# Side-chain swaps in a minibinder against ScmD

A phenylalanine on one of the target's strands is the most distinctive residue of this site on the SynChlorMet cassette protein ScmD, and two helices of a 94-residue minibinder meet around it. All structures and binding outcomes described here are computed predictions, and none has been measured.

Target sequence: MIKSEDKPVRNEMLVLREEFDDWAILFDPDTGEGFGLNPVSVFVWKHLDGQNTMTEITKKVLAHFDETPENAHDEINEFVENLLKKGYAGYET

Starting design: SKEGQREVLEVIRQFVELMENAVGKLELTEEEEELLEALYNELITLLDELEAAINAGDDDAVLEIIDEIFEGKDAYKDAIYAARDEEAARENNQ

Backbone model:
Amino acid sequence: MIKSEDKPVRNEMLVLREEFDDWAILFDPDTGEGFGLNPVSVFVWKHLDGQNTMTEITKKVLAHFDETPENAHDEINEFVENLLKKGYAGYET
Amino acid sequence: SKEGQREVLEVIRQFVELMENAVGKLELTEEEEELLEALYNELITLLDELEAAINAGDDDAVLEIIDEIFEGKDAYKDAIYAARDEEAARENNQ
């Protein structure tokens, strides 16, 4: 389970293709697997650099986007937890 | 896995639909309309081929078709932006 102090790191082998209206596709060029990212998820993905805690990422989302849902923190955590389960992100060692 | 490949297929379908909706808001010249329709139809054909390749478990075909789709999506997106910019420049019937 991801914690507020964790600093996740995106797997650099995955390709982020930014598409129409700030949406993106994140995919594995070796398997053709992946999924879509909405604008908030793209922003989060770009901050998975091992230098930002989950708390800092959430604060940056709230500062960058004018309107976010009250459950944004939980949604961001669920997104990153899903990335960790898929091996699309990990922890700084 | 086929499940992860199908996720990519469905997301691309959604993006192609978004682009087609954006085209519907433009007043196009005859030439622009023909170009955008051809690009859209090519993408639909490639998406159908991608689905077939996924169903067949042909991973090499899946990767090849995805590359073709990305090229086609970029061309479609560029043509939409070009048409939008030219509409603004050519608008003399308001």

That phenylalanine, target F20, initially contacts binder M19 and A22 on helix 1 and K77 and Y81 on helix 3. Helix 1 also lies across target W23 to I25 and E33 to G36, while helix 3 reaches target R17, E19, F27 and the loop at D30 and T31. Each mutant is made from, and compared with, the best design so far, called the template.

(1) Swapping K to R at position 77, on helix 3, leaves predicted binding about the same. The lysine rests against target F20, whereas the arginine only grazes target E18, E19 and F20. The swap keeps the positive charge but forms no salt bridge with either glutamate, and it is not retained.

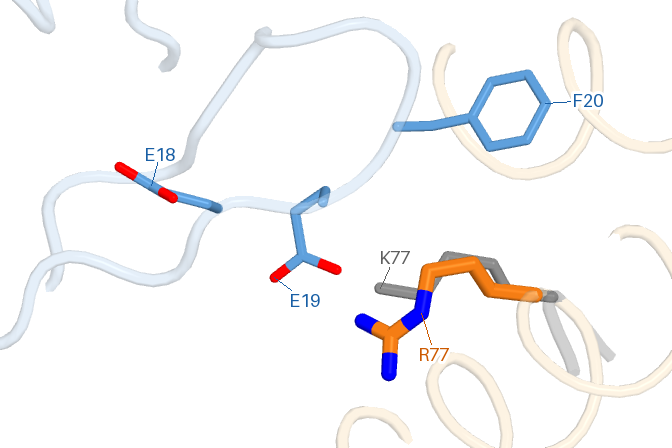
K to R at position 77, with the old side chain in gray, the new one in orange and target E18, E19 and F20 in blue. The close-ups each come from a single predicted structure, whose polar contacts are dashed; the description keeps to bonds found in a majority of the models.

(2) A mutant combining L to F at position 63 with D to M at position 67, both on helix 3, is predicted to bind more weakly. In the template, binder L63 lies against target D30 and T31, and binder D67 has no stable partner. The mutant cannot be placed reliably, so its contacts cannot show which swap is responsible.

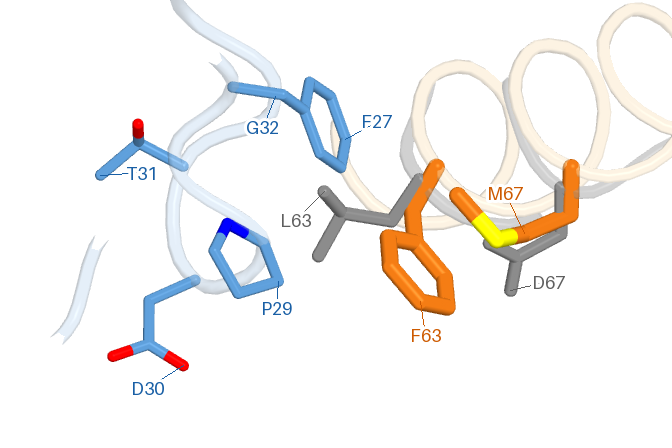
L to F at position 63 and D to M at position 67, beside target F27 and P29 to G32.

(3) Changing E to A at position 42 makes no appreciable difference to the calculation. This helix 2 position has no persistent contact with the target as either residue, which probably explains why its charge is dispensable. The starting design remains the template.

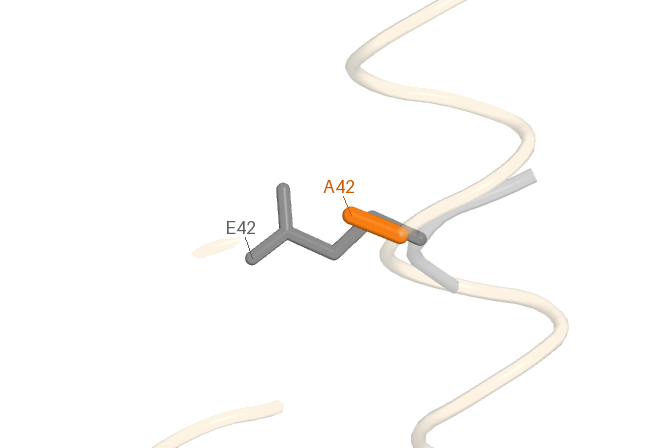
E to A at position 42, with no target residue near enough to be drawn.

(4) Together, G to A at position 4, V to F at position 8 and L to F at position 63 are predicted to improve binding. On helix 1, A4 leans on target E33, replacing the glycine's backbone hydrogen bond with target G34. Binder F8 keeps the valine's contacts with target E33 and G34 and extends to I25, F27 and G32, a largely nonpolar patch that plausibly suits a broad ring. Binder F63 adds target G32 to its loop contacts.

Elsewhere, binder L18 meets target F20, binder Y81 hydrogen-bonds to the backbone of target D21, and binder R84 forms a salt bridge with that aspartate. Binder Q5 loses its hydrogen bond to target T31, and binder V11 leaves target I25 and G36. This comparison cannot divide the credit, and all three swaps enter the template.

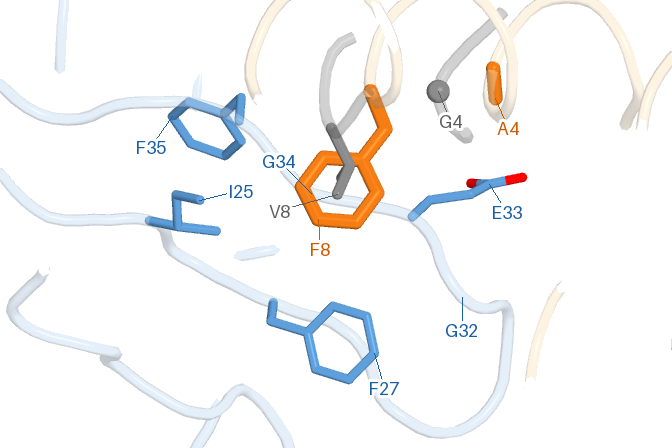
V to F at position 8 and G to A at position 4, with target I25, F27 and G32 to F35.

(5) Pairing F to L at position 15 with L to M at position 18, both on helix 1, gives a predicted loss. Binder F15 spans target E19, W23, A24 and I25, but leucine reaches only E19 and I25. Binder M18 keeps target W23 while losing F20, and binder F8 loses target G32. Thinner coverage of the strands may be the cause, although this mutant does not separate the swaps. The pair is discarded.

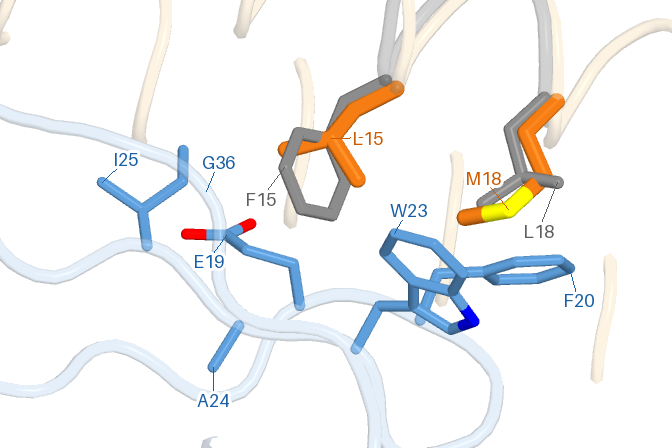
F to L at position 15 and L to M at position 18, near target E19, F20, W23, A24 and I25.

(6) The reversion of F to V at position 8 is predicted to bind far more weakly. The template's ring covers target I25, F27 and G32 to G34, and with valine no dependable binding arrangement emerges. Because binder A4 and F63 are unchanged, the result isolates F8 as important in this background, probably for its reach. F8 stays.

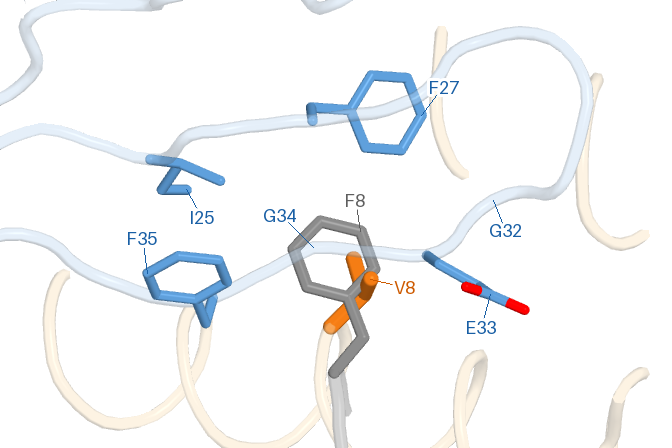
F to V at position 8, facing target I25, F27 and G32 to F35.

(7) The combination of M to F at position 19 and F to S at position 70 is strongly disfavored by the calculation. In the template, binder M19 touches target F20, and binder F70 sits against target R17 and F27. The mutant's placement is uncertain. Serine may leave a gap beneath helix 3, or the rigid new ring may crowd target F20, and neither swap is kept.

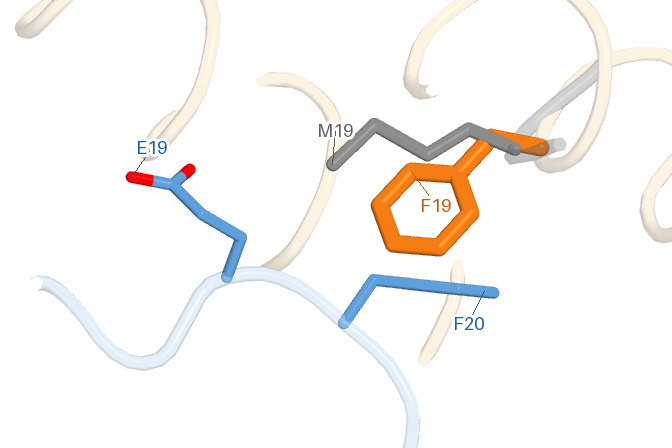
M to F at position 19, with the mutant laid onto the template's pose beside target E19 and F20.

(8) On its own, L to M at position 18 is predicted to tighten binding. Both side chains contact target F20 and W23, so the contacts do not explain the gain, though flexible methionine may fit these rings more closely. M18 joins the template. In hindsight, the loss in mutant 5 probably arises from leucine at position 15, alone or in combination with the methionine.

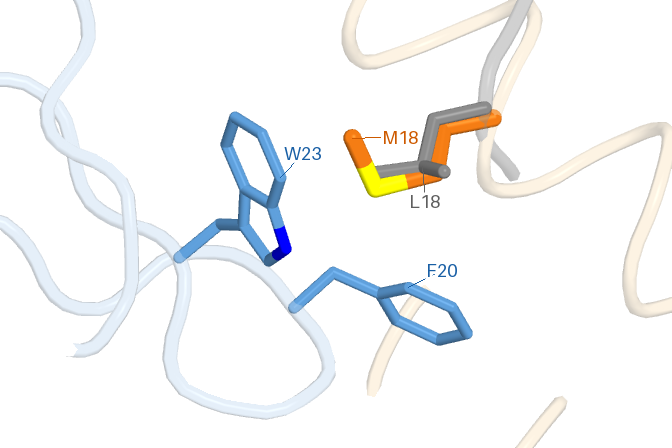
L to M at position 18, next to target F20 and W23.

(9) Swapping R to H at position 84, on helix 3, produces a large predicted loss. The arginine forms a salt bridge with target D21, while the histidine mutant yields no trustworthy model of the complex. Histidine is shorter and mostly uncharged at neutral pH, so it probably cannot sustain that pairing. R84 is retained.

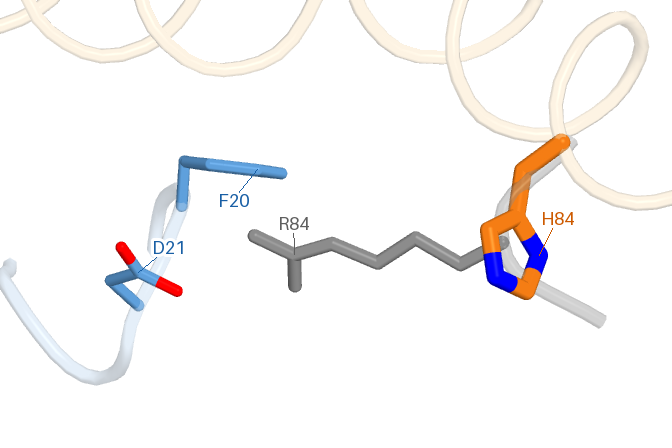
R to H at position 84, with target F20 and D21.

(10) The swap of K to L at position 73, also on helix 3, is favored by the calculation. It gives up a salt bridge with target E19 for glancing contact with target E19 and I25, so the contacts offer no clear reason for the gain. An exposed ion pair can be worth little, and leucine may better suit the helix or the nearby nonpolar surface. L73 is carried forward.

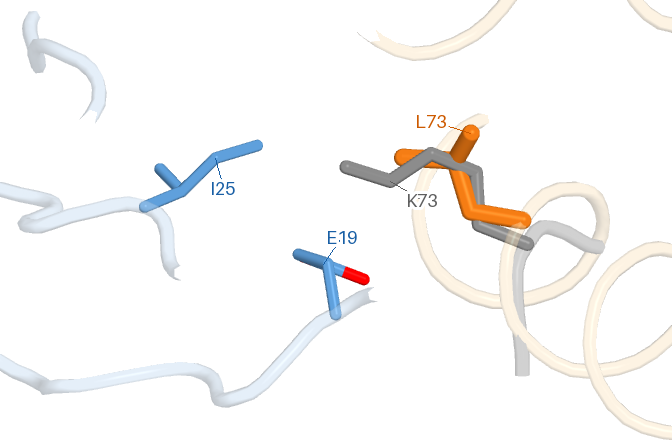
K to L at position 73, alongside target E19 and I25.

(11) With F to G at position 8, the design is predicted to bind much worse. The ring's packing against target I25, F27, E33 and G34 dwindles to faint contact with G32 to G34. Binder S1, F15 and F63 lose their contacts with target E33, G36 and D30, respectively, and binder E7 approaches the like-charged target E33. Binder V11 regains target I25, apparently without compensating. As with valine, the residue seems too small for this patch, and the template is unchanged.

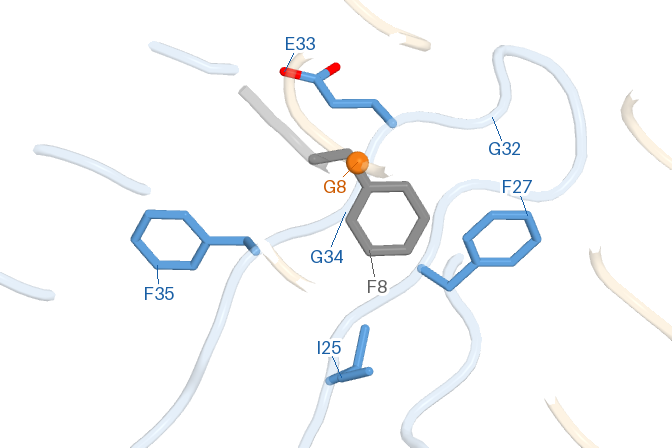
F to G at position 8, opposite target I25, F27 and G32 to F35.

(12) A mutant carrying A to S at position 4, F to K at position 63 and F to Y at position 70 is predicted to bind far more weakly. Binder S4 and K63 exchange packing for hydrogen bonds, to target E33 and the backbone of target D30, respectively. Binder Y70 still lies on target R17 and F27, but hydrogen-bonds to the G32 backbone instead of R17. Binder K77 gains a salt bridge with target E19, while binder S1, F8 and F15 lose target E33, F27 and G36, respectively. The new polar contacts may not repay the lost packing and the cost of shedding water. No single swap can be blamed, and all are dropped.

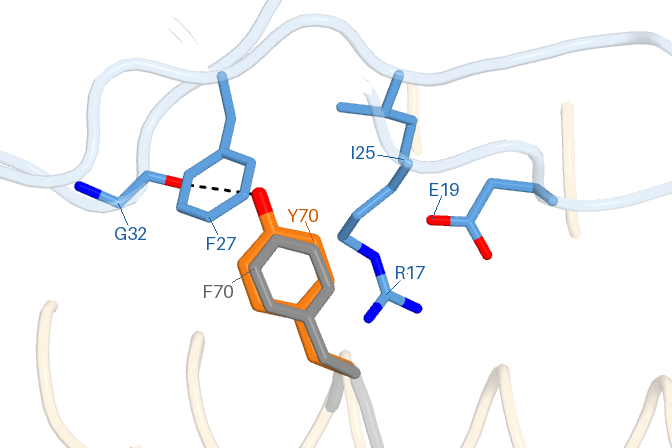
F to Y at position 70, among target R17, E19, I25, F27 and G32.

(13) Combining Q to H at position 5 with K to E at position 25, both on helix 1, brings a predicted gain. Binder Q5 only brushes target T31 to E33, whereas H5 hydrogen-bonds to the T31 backbone and rests on E33. Binder position 25 has no lasting target contact before or after, and binder F15 loses target G36. The histidine offers the more visible explanation, but an effect of the charge reversal is not excluded. Both swaps enter the template.

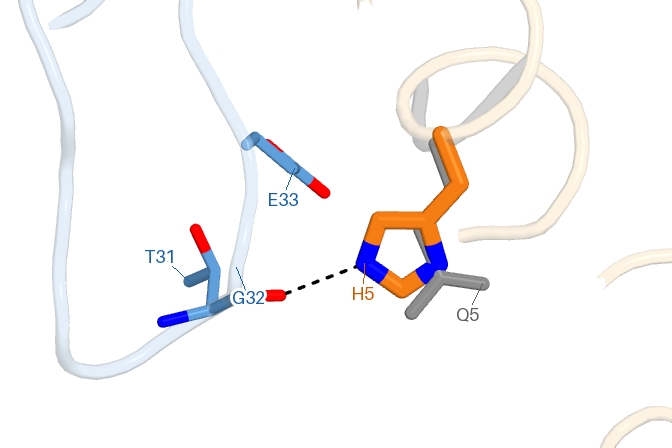
Q to H at position 5, beside target T31, G32 and E33.

(14) Jointly, M to F at position 18, D to Y at position 74 and Y to W at position 81 are predicted to impair binding severely. In the template, binder M18 contacts target F20 and W23, binder D74 pairs with target R17 near the like-charged E19, and binder Y81 engages target F20 and D21. The mutant has no reliable placement. Crowding around target F20 and loss of the salt bridge are both plausible causes, and the swaps are set aside.

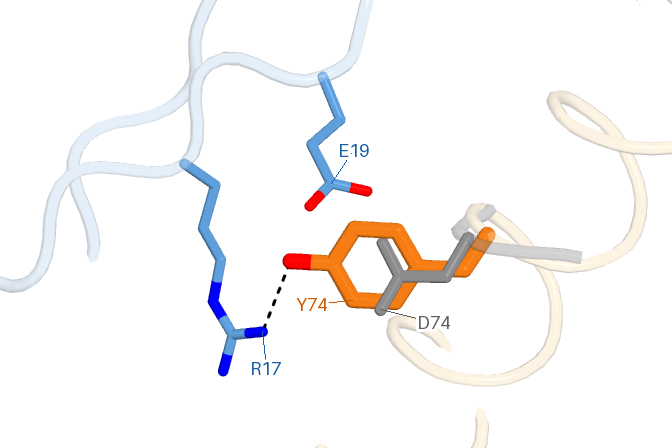
D to Y at position 74, near target R17 and E19.

(15) Changing Y to I at position 81 is disfavored by the calculation. The tyrosine lies against target F20 and hydrogen-bonds to the D21 backbone, while isoleucine makes no consistent contact. Binder K77 shifts from target F20 to E19, binder R84 picks up target F20, and binder F15 regains target G36. Isoleucine probably lacks the reach, as well as the hydroxyl, to serve here, so Y81 stays.

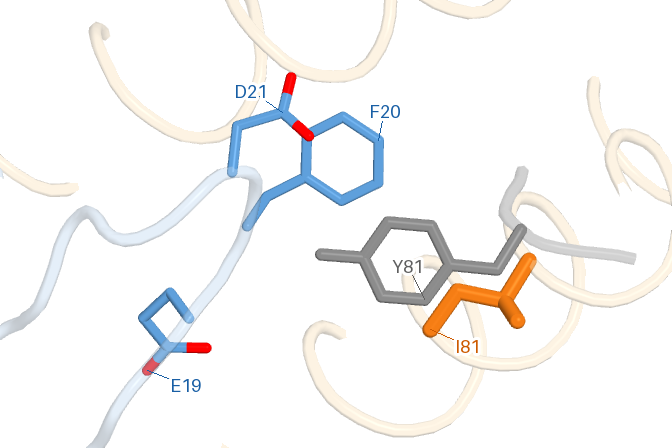
Y to I at position 81, with target E19, F20 and D21.

(16) A mutant with H to Q at position 5, I to L at position 12 and K to R at position 77 is predicted to bind about as well as the template. Binder Q5 loses the hydrogen bond to target T31, and binder L12 newly skims target I25. Binder R77 keeps target F20 but lacks the lysine's hydrogen bond to the E18 backbone, and binder F15 regains target G36. Either these changes offset one another or the lost bonds matter little, which cautions against crediting H5 alone in mutant 13. The template stands.

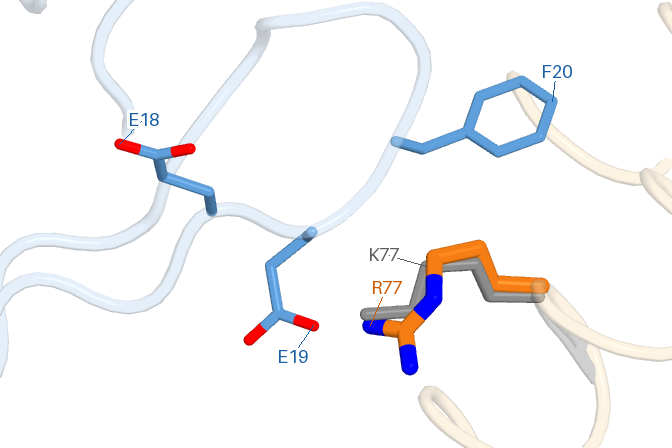
K to R at position 77, next to target E18, E19 and F20.

The best design is mutant 13, which is predicted to bind far better than the starting design. Its new residues are A4, H5, F8, M18, E25, F63 and L73.

Final design: SKEAHREFLEVIRQFVEMMENAVGELELTEEEEELLEALYNELITLLDELEAAINAGDDDAVFEIIDEIFEGLDAYKDAIYAARDEEAARENNQ

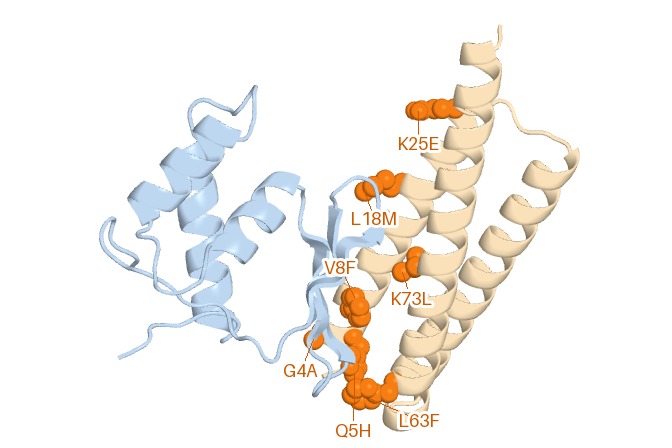
The final complex, with the target in pale blue, the binder in pale orange and side chains that differ from the start as orange spheres.

Against this target, the predictions favor broad nonpolar coverage of the strands. The clearest preference is for phenylalanine at binder position 8, over target I25, F27 and G34. Binder F15, F63 and F70 extend the aromatic surface, although the evidence for them comes from combined swaps. Around target F20, the calculation prefers flexible methionine at position 18 and tyrosine at position 81, which offers both a ring and a hydrogen bond. It also favors arginine at position 84, opposite target D21, and leucine over lysine at position 73, so salt bridges are not equally valuable.

The predictions argue against small residues at position 8, isoleucine at 81 and histidine at 84. More tentatively, they discourage shrinking position 15, making positions 4, 63 and 70 more polar together, and adding bulk at positions 18, 74 and 81 at once.